# What Does the PC4 C-Terminal Domain Ask of a Nanobody?

The target is a bacterial transcriptional coactivator p15 (PC4) C-terminal domain-containing protein.

Target sequence: MSSTVEDLTIHYEEDGQIIVKELDKEVLTKGAWTTIMFRYQQLDRKTEEYGKDMYTIRRFRKMKGEYRPQSKFNISSPAQARKIIDALEGWLKDVEE

Starting nanobody, the first running best: QVQLQESGGGLVQAGGSLRLSCAASGRTFHRLNVGWYRQAPGKERELVATITSGGITNYADSVRGRFTIARDNAKNTVYLQMNSLNPEDTAVYYCNAEEIIFYLGEIKTYWGQGTQVTVSS

The two are predicted to dock like this:
Amino acid sequence: MSSTVEDLTIHYEEDGQIIVKELDKEVLTKGAWTTIMFRYQQLDRKTEEYGKDMYTIRRFRKMKGEYRPQSKFNISSPAQARKIIDALEGWLKDVEE
Amino acid sequence: QVQLQESGGGLVQAGGSLRLSCAASGRTFHRLNVGWYRQAPGKERELVATITSGGITNYADSVRGRFTIARDNAKNTVYLQMNSLNPEDTAVYYCNAEEIIFYLGEIKTYWGQGTQVTVSS
């Protein structure tokens, strides 16, 4: 049951084997609409090794005391993450605070 | 990977009571949100009652005070106690379950085959 932000995880095991290994979690916004970025690795079933770092941005809505997934965006590699970072940094240079 | 089996339907006279059961297969019952829906001939399927994995209940206005939804996690079963039945409660009753799969960011939905409830006047 996922009733708090602290309970939200993408860690997943099947038959005692970790399929998705959550490495880190960054809460970007918190409230009735909660956005969390996770860093994780996935088990490669063929090699039985965990692959490269991957990232996912997950948005949740709290409804009747329970967080429900609303949307996601997967960032499949550090290279893809770098492209996103570079684009955002470029746009933010012109933004007045 | 979750299968739902309804039971307990049948014929009952107006004013009577019936208890429906929805048994769920698999090891994920404790994470399921479960609900009962019903569909009368010629009408759209409508929500009757829901119970979350944490035990929070909700009822349609038409059944509030007469129907009670409850879950028994030890038996992997959700019950719908239906009291003060009237002919307008006649319908096929369907069990529905939602499994929130956080690692995929998805909600899987499961339906039973339904059980007939007929209330005679």

Everything said here about structure or binding comes from computer models, and no experiment has yet put any of it to the test.

## The CDR3 loop

What happens when three greasy CDR3 residues turn polar or charged, through Ile100Asn, Phe102Ser and Leu104Glu?

Prediction: strongly deleterious; the running best stays. Ile100 packs on the target's Pro69, and Phe102 on its Ser2, Leu8 and Phe60. The backbones of Phe102 and Leu104 hydrogen-bond to Arg58 and Lys72. The variant has no reliable modelled placement, perhaps because small polar side chains cannot replace that greasy packing.

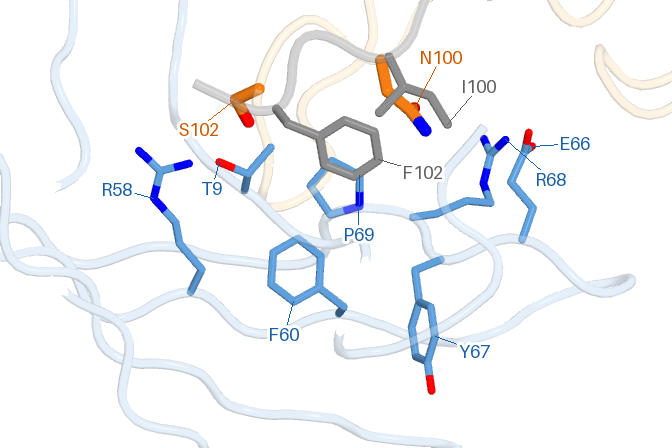
Ile100Asn and Phe102Ser laid onto the earlier design's pose, near target residues Phe60, Arg58 and Pro69, with old side chains gray, new ones orange and the target blue. Throughout, dashed lines are the polar contacts of just the one model drawn; some don't hold up in repeat predictions, and the text doesn't count them.

Would more bulk in the same loop serve better, with Ile100Trp and Gly105Glu?

Prediction: this pair ranks far worse, and neither replacement is kept. Ile100 covers Pro69, while Gly105 only brushes Arg58, Pro69 and Lys72. The model finds no dependable position for the new side chains. Crowding is a plausible reason, since both residues grow considerably.

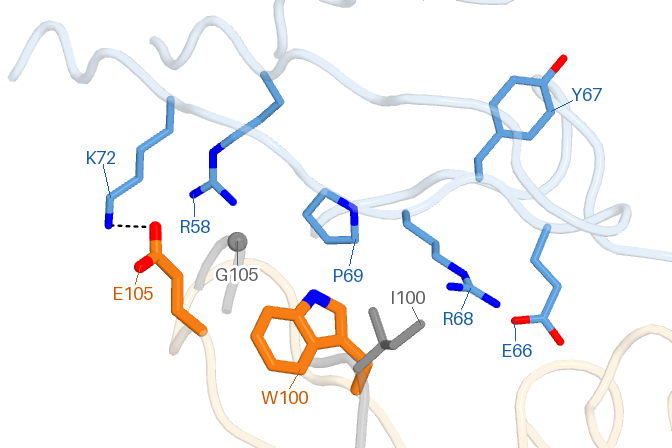
Ile100Trp and Gly105Glu, shown with target residues Arg58, Pro69 and Lys72.

Can the loop be trimmed gently instead, by Ile100Val, Phe102Gly and Tyr103Phe?

Prediction: strongly harmful, so the running best is unchanged. Tyr103 packs on the target's Ile10 and Tyr12, and its backbone hydrogen-bonds to Arg58. Phe103 would remain aromatic, but Gly102 has no side chain to fill the space beside Leu8 and Phe60. That loss may contribute; the three effects cannot be separated.

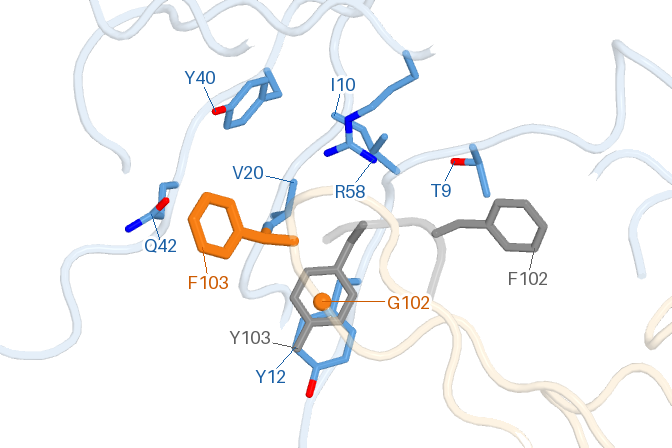
Phe102Gly and Tyr103Phe beside target residues Ile10, Tyr12 and Arg58.

## CDR2 and CDR3 side by side

What if CDR2 changes too, with Ser53Phe and Asn58Lys joining Leu104Met in CDR3?

Prediction: the trio is far worse than the running best and is dropped. Ser53 lies lightly against Met1 and Glu66, and Asn58 lightly against Lys64. No trustworthy pose emerges for the variant. One possible problem is charge: Lys58 would bring a second positive group towards Lys64.

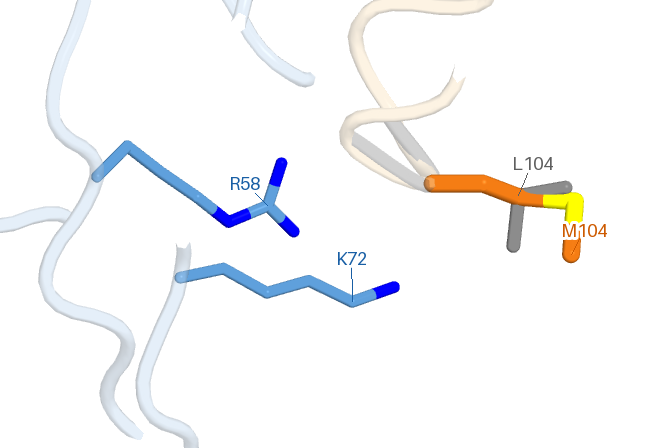
Leu104Met near target residues Arg58 and Lys72.

Do smaller greasy side chains suffice in CDR3, as in Phe102Leu with Leu104Val?

Prediction: strongly deleterious, and nothing carries forward. Both residues stay hydrophobic, yet the modelled interface becomes uncertain. Leu102 offers less surface than Phe102 to Ser2, Leu8 and Phe60, which may matter in this setting. Because Leu104 holds Lys72 through its backbone, side-chain contacts do not explain any effect of Val104.

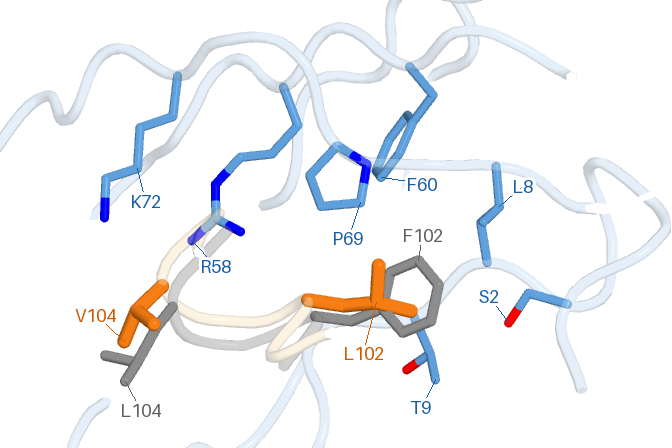
Phe102Leu and Leu104Val laid onto the earlier design's pose, near target residues Leu8, Phe60 and Lys72.

How do three modest changes fare together: Gly54Ser in CDR2, with Glu98Asp and Gly105Asn in CDR3?

Prediction: the combination ranks worse, though not drastically, and the running best remains. Glu98 forms a salt bridge with the target's Arg68. Asp98 keeps the negative charge on a shorter side chain, so it may reach Arg68 less well. The modelled placement is too uncertain to show this directly.

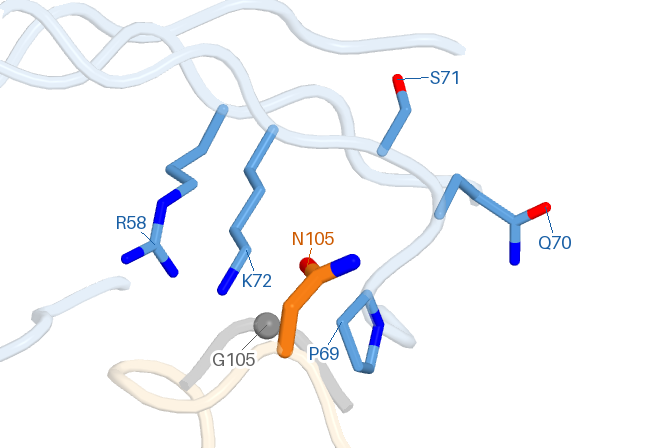
Gly105Asn beside target residues Arg58, Pro69 and Lys72.

What do two large aromatic residues do, one in each loop, through Thr52Trp and Phe102Trp?

Prediction: beneficial; both replacements enter the running best. Thr52 had no steady target contact, whereas Trp52 packs on Met63, Lys64 and Glu66. Trp102 keeps the earlier contacts of Phe102 and adds Pro69. Tyr103 gains Val20, although Asn33 in CDR1 loses its hydrogen bond to Glu66. The added aromatic surface probably outweighs that loss, but the two tryptophans are not tested apart.

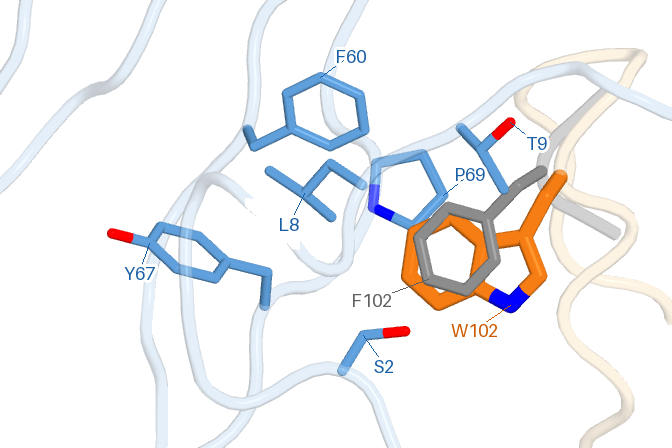
Phe102Trp beside target residues Leu8, Phe60 and Pro69.

Are those tryptophans needed, or can Trp52Thr, Thr57Ile and Trp102Leu replace them?

Prediction: strongly harmful, so both tryptophans stay. The change removes the broad side chains that cover Met63, Lys64 and Glu66 on one side and Leu8, Phe60 and Pro69 on the other. Ile57 starts from a residue with no steady contact. Lost aromatic surface is a reasonable suspect, though the variant's own pose is unreliable.

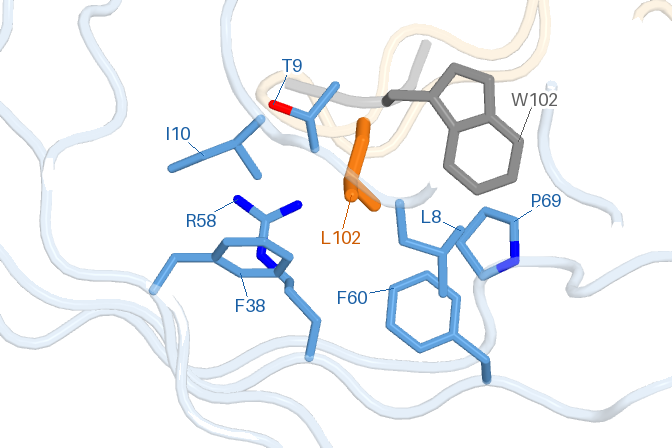
Trp102Leu near target residues Leu8, Phe60 and Pro69.

Can still more aromatic surface help CDR3, with Tyr103Trp and Glu106Tyr?

Prediction: this pair ranks worse and is set aside. Trp103 retains its neighbours and adds Tyr40 and Arg58, while Trp102 gains Thr9 and Arg68. But Glu106 had a salt bridge with Lys72, and Tyr106 merely grazes Pro69. The lost charge pairing may cost more than the extra packing returns.

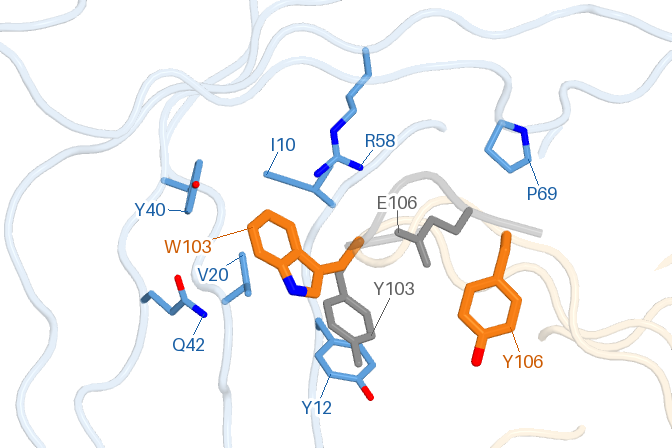
Tyr103Trp and Glu106Tyr near target residues Tyr40, Arg58 and Pro69.

Does Trp102Leu fare differently when Trp52Thr is joined by Ile101Leu?

Prediction: strongly deleterious again, with no change to the running best. Thr52 now only skims Met1, and Leu102 packs on Leu8 alone while keeping its backbone bond to Arg58. Residue 101 has no steady target contact before or after. The whole pose shifts, consistent with the loss of two large contact surfaces.

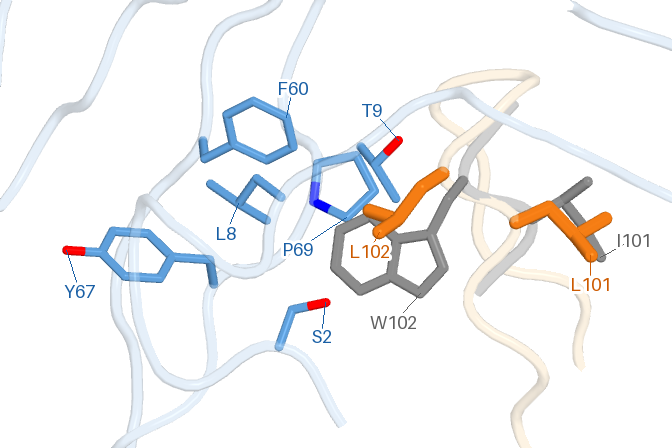
Ile101Leu and Trp102Leu near target residues Leu8, Phe60 and Pro69.

## CDR1, CDR2 and CDR3 together

What if Trp52 stays while Trp102Leu arrives with Arg31Lys in CDR1 and Gly54Asn in CDR2?

Prediction: helpful; all three replacements join the running best. Asn54 gains a side-chain hydrogen bond to the backbone of Lys64. Leu102 packs less widely than Trp102, but Ile100 now also reaches Glu66 and Arg68, and Asn33 regains its bond to Glu66. Tyr103 gives up Val20, and residue 31 touches nothing steadily. The new polar contacts may compensate for the smaller Leu102.

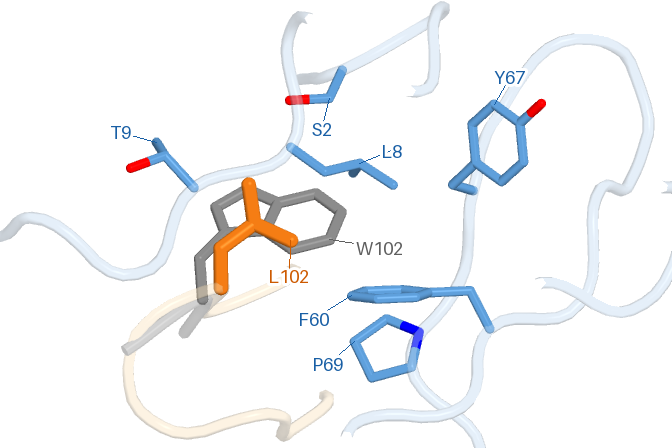
Trp102Leu beside target residues Leu8, Phe60 and Pro69.

Could a positive charge exploit Glu66, using Ile100Arg alongside Ile107Val?

Prediction: far worse, despite apparent gains, so both isoleucines remain. Arg100 keeps the packing on Glu66, Arg68 and Pro69, and adds a salt bridge with Glu66 and a hydrogen bond to the backbone of Tyr67. Val107 keeps Pro69 but loses Arg68, and Leu102 trades Leu8 for Pro69. These contacts do not account for so large a drop.

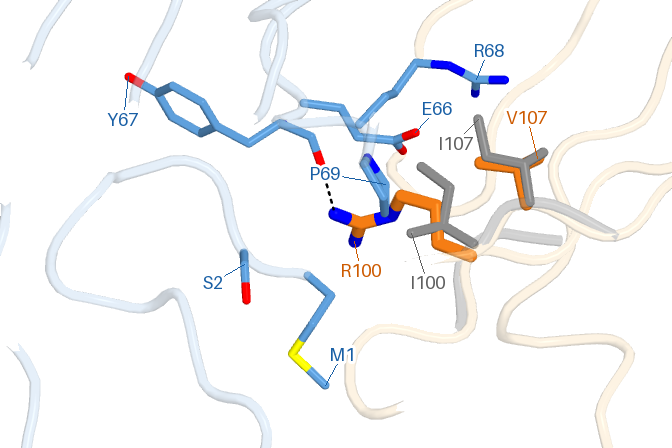
Ile100Arg and Ile107Val near target residues Glu66, Arg68 and Pro69.

What follows from polar or altered chemistry at Trp52Asn, Ser53Lys and Glu98Tyr?

Prediction: strongly harmful; the running best holds. Trp52 packs on Met63, Lys64, Glu66 and Arg68, and Glu98 pairs with Arg68. Asn52 is far smaller, and Tyr98 lacks the negative charge, so both anchors probably weaken. The model cannot place the new side chains with confidence.

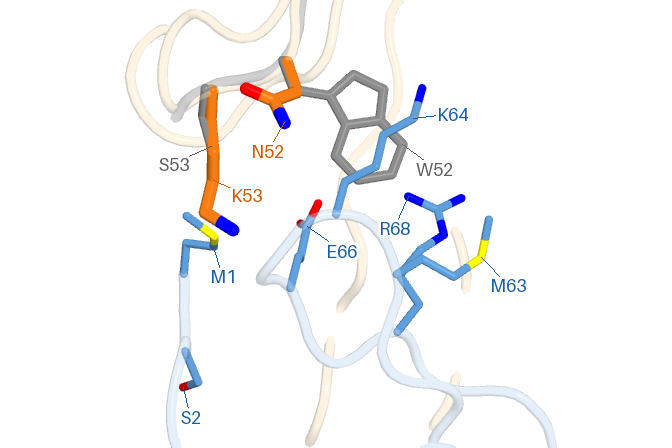
Trp52Asn and Ser53Lys laid onto the earlier design's pose, near target residues Met1, Lys64 and Glu66.

Can CDR3 accept a reshuffle of bulky residues: Tyr103Met, Leu104Trp and Ile107Tyr?

Prediction: this trio ranks far worse and is not retained. Tyr103 packs on Ile10 and Tyr12, while Ile107 packs on Arg68 and Pro69. Met103 abandons the aromatic ring, and the other two side chains grow. A poor fit is likely, but no dependable pose shows where it arises.

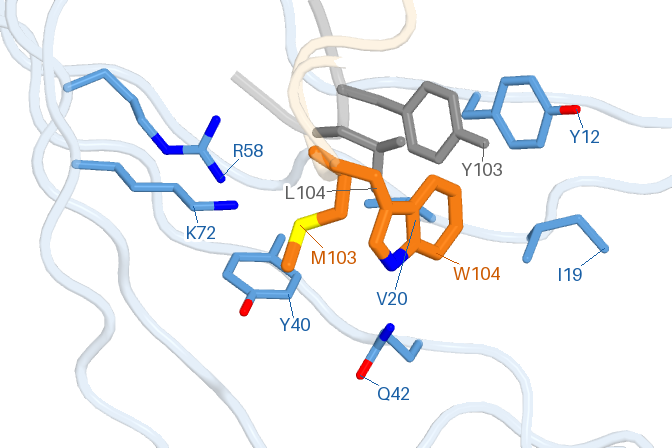
Tyr103Met and Leu104Trp near target residues Tyr12, Arg58 and Lys72.

Does the original aromatic residue help when Leu102Phe comes with Ile56Leu and Glu106Lys?

Prediction: moderately deleterious, so none of the three is adopted. Leu56 still packs on Lys64, and Phe102 regains Phe60 while keeping Leu8. Lys106, however, loses the salt bridge with Lys72 and only glances against Pro69. Two positive charges near each other offer a likely reason.

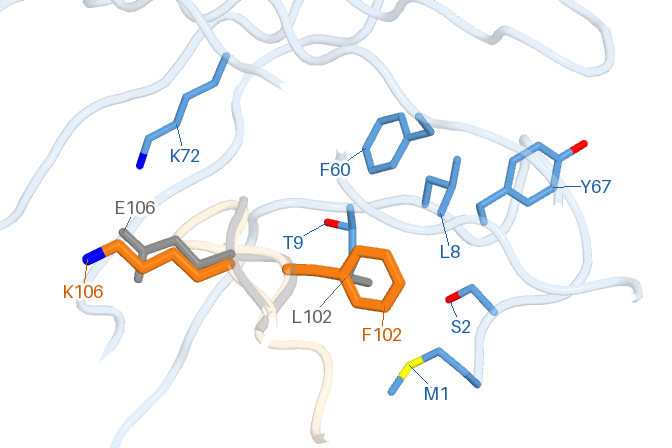
Leu102Phe and Glu106Lys near target residues Leu8, Phe60 and Lys72.

## The CDR2 edge near Lys64

What does a negative charge do here, as Asn58Asp joins Ile56Val and Thr57Ile?

Prediction: beneficial; all three replacements are carried forward. Asp58 turns a faint contact into a salt bridge with the target's Lys64. Val56 still packs on that lysine, and Ile57 has no steady contact. Leu102 loses Leu8 but keeps its backbone bond to Arg58. Opposite charges at position 58 are the clearest possible source of the gain.

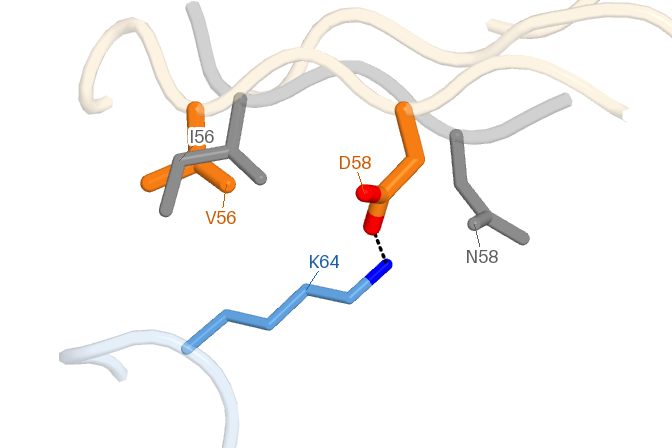
Ile56Val and Asn58Asp beside target residue Lys64.

Can that edge take Asp58Tyr, together with Asn33Asp in CDR1 and Ser53Leu in CDR2?

Prediction: strongly deleterious, leaving the running best intact. Tyr58 loses the salt bridge and barely meets Lys64. Asp33 pairs with Arg68, but replaces a hydrogen bond to Glu66 with a nearby like charge. Leu53 packs on Met1, and Leu102 recovers Leu8. The unfavorable charge changes may outweigh these gains.

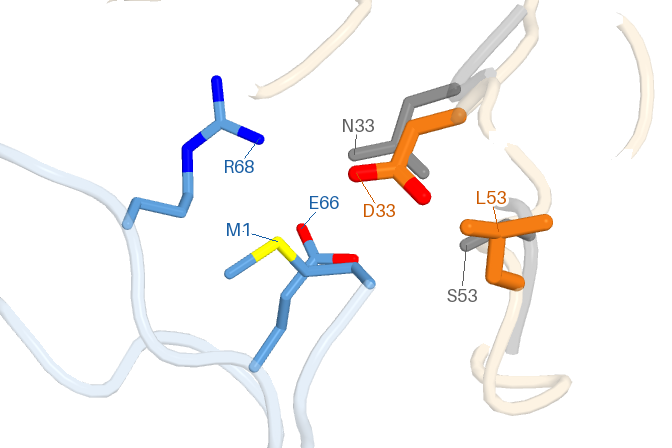
Asn33Asp and Ser53Leu near target residues Met1, Glu66 and Arg68.

With Asp58 in place, are its CDR2 neighbours dispensable, as Trp52Thr and Asn54Gly join Ile101Leu?

Prediction: the variant ranks worse, and the running best keeps all three residues. Thr52 touches only Lys64, and Gly54 loses the hydrogen bond to that residue's backbone. Asp58 also packs on Lys64 and Leu102 on Leu8, but Ile100 loses Glu66 and Arg68. Reduced side-chain contact is a likely cause; residue 101 remains without a steady one.

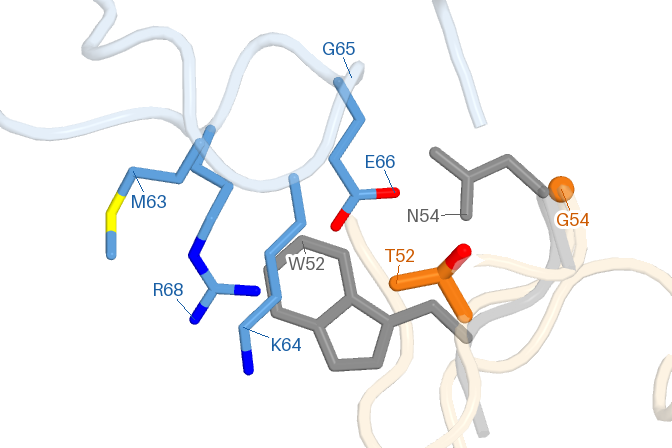
Trp52Thr and Asn54Gly near target residues Met63, Lys64 and Glu66.

## The end of CDR3 near Lys72

What becomes of this corner under Leu104Ile, Gly105Asp and Glu106Ser?

Prediction: strongly harmful, and the running best stands. Glu106 has a salt bridge with Lys72, which uncharged Ser106 cannot form. Asp105 adds a negative charge next door, but evidently does not rescue the combination. The uncertain pose leaves the three contributions tangled.

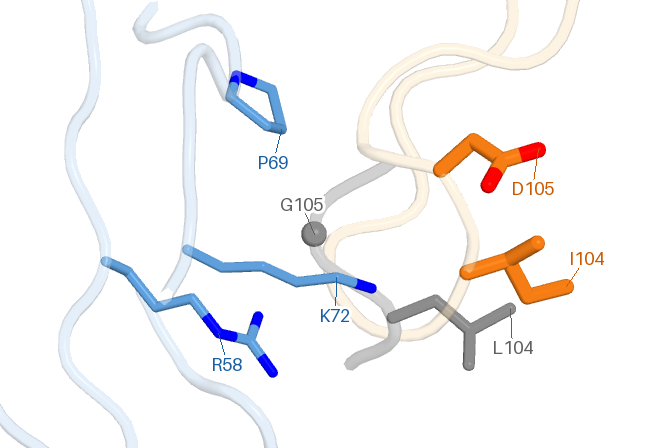
Leu104Ile and Gly105Asp laid onto the earlier design's pose, near target residues Arg58, Pro69 and Lys72.

The overall best is therefore the design carrying Arg31Lys, Thr52Trp, Gly54Asn, Ile56Val, Thr57Ile, Asn58Asp and Phe102Leu. It is predicted to be far better than the start.

Final sequence: QVQLQESGGGLVQAGGSLRLSCAASGRTFHKLNVGWYRQAPGKERELVATIWSNGVIDYADSVRGRFTIARDNAKNTVYLQMNSLNPEDTAVYYCNAEEIILYLGEIKTYWGQGTQVTVSS

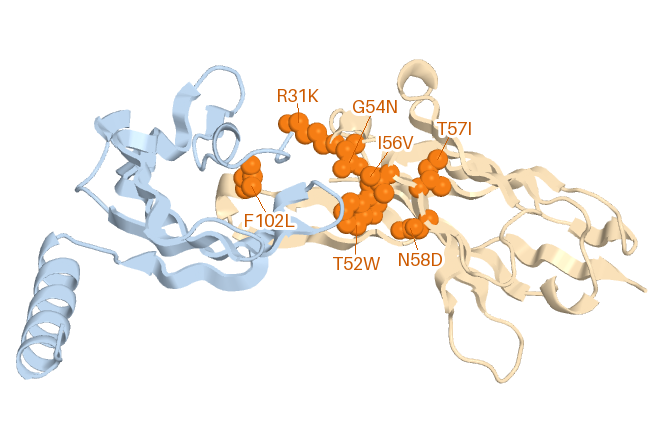
The whole final complex, with the target pale blue, the binder pale orange and the side chains that differ from the start as orange spheres.

## What this target wants from a binder

The predictions favor a charge-matched interface around a greasy centre. Acidic residues suit positions 58, 98 and 106, facing the target's Lys64, Arg68 and Lys72. Every loss of Glu106 ranks worse, though always in company. At 98, even the shorter Asp appears in a losing combination.

In CDR2, a broad aromatic at 52 and Asn at 54 are favored, with a small greasy residue at 56. Every combination that removes Trp52 ranks worse. Position 102 is more forgiving: Trp and Leu both occur in improved designs, but Leu does so only with Trp52 present.

Keeping Asn33, Ile100, Tyr103, Leu104 and Ile107 is the cautious choice, as is leaving Ser53 and Gly105 small. Every combination altering any of them ranks worse, but none isolates a single residue's effect. Above all, avoid positive charge beside Lys64 or Lys72, and do not trust an added contact on its own: Arg100 gains several and still ranks far worse.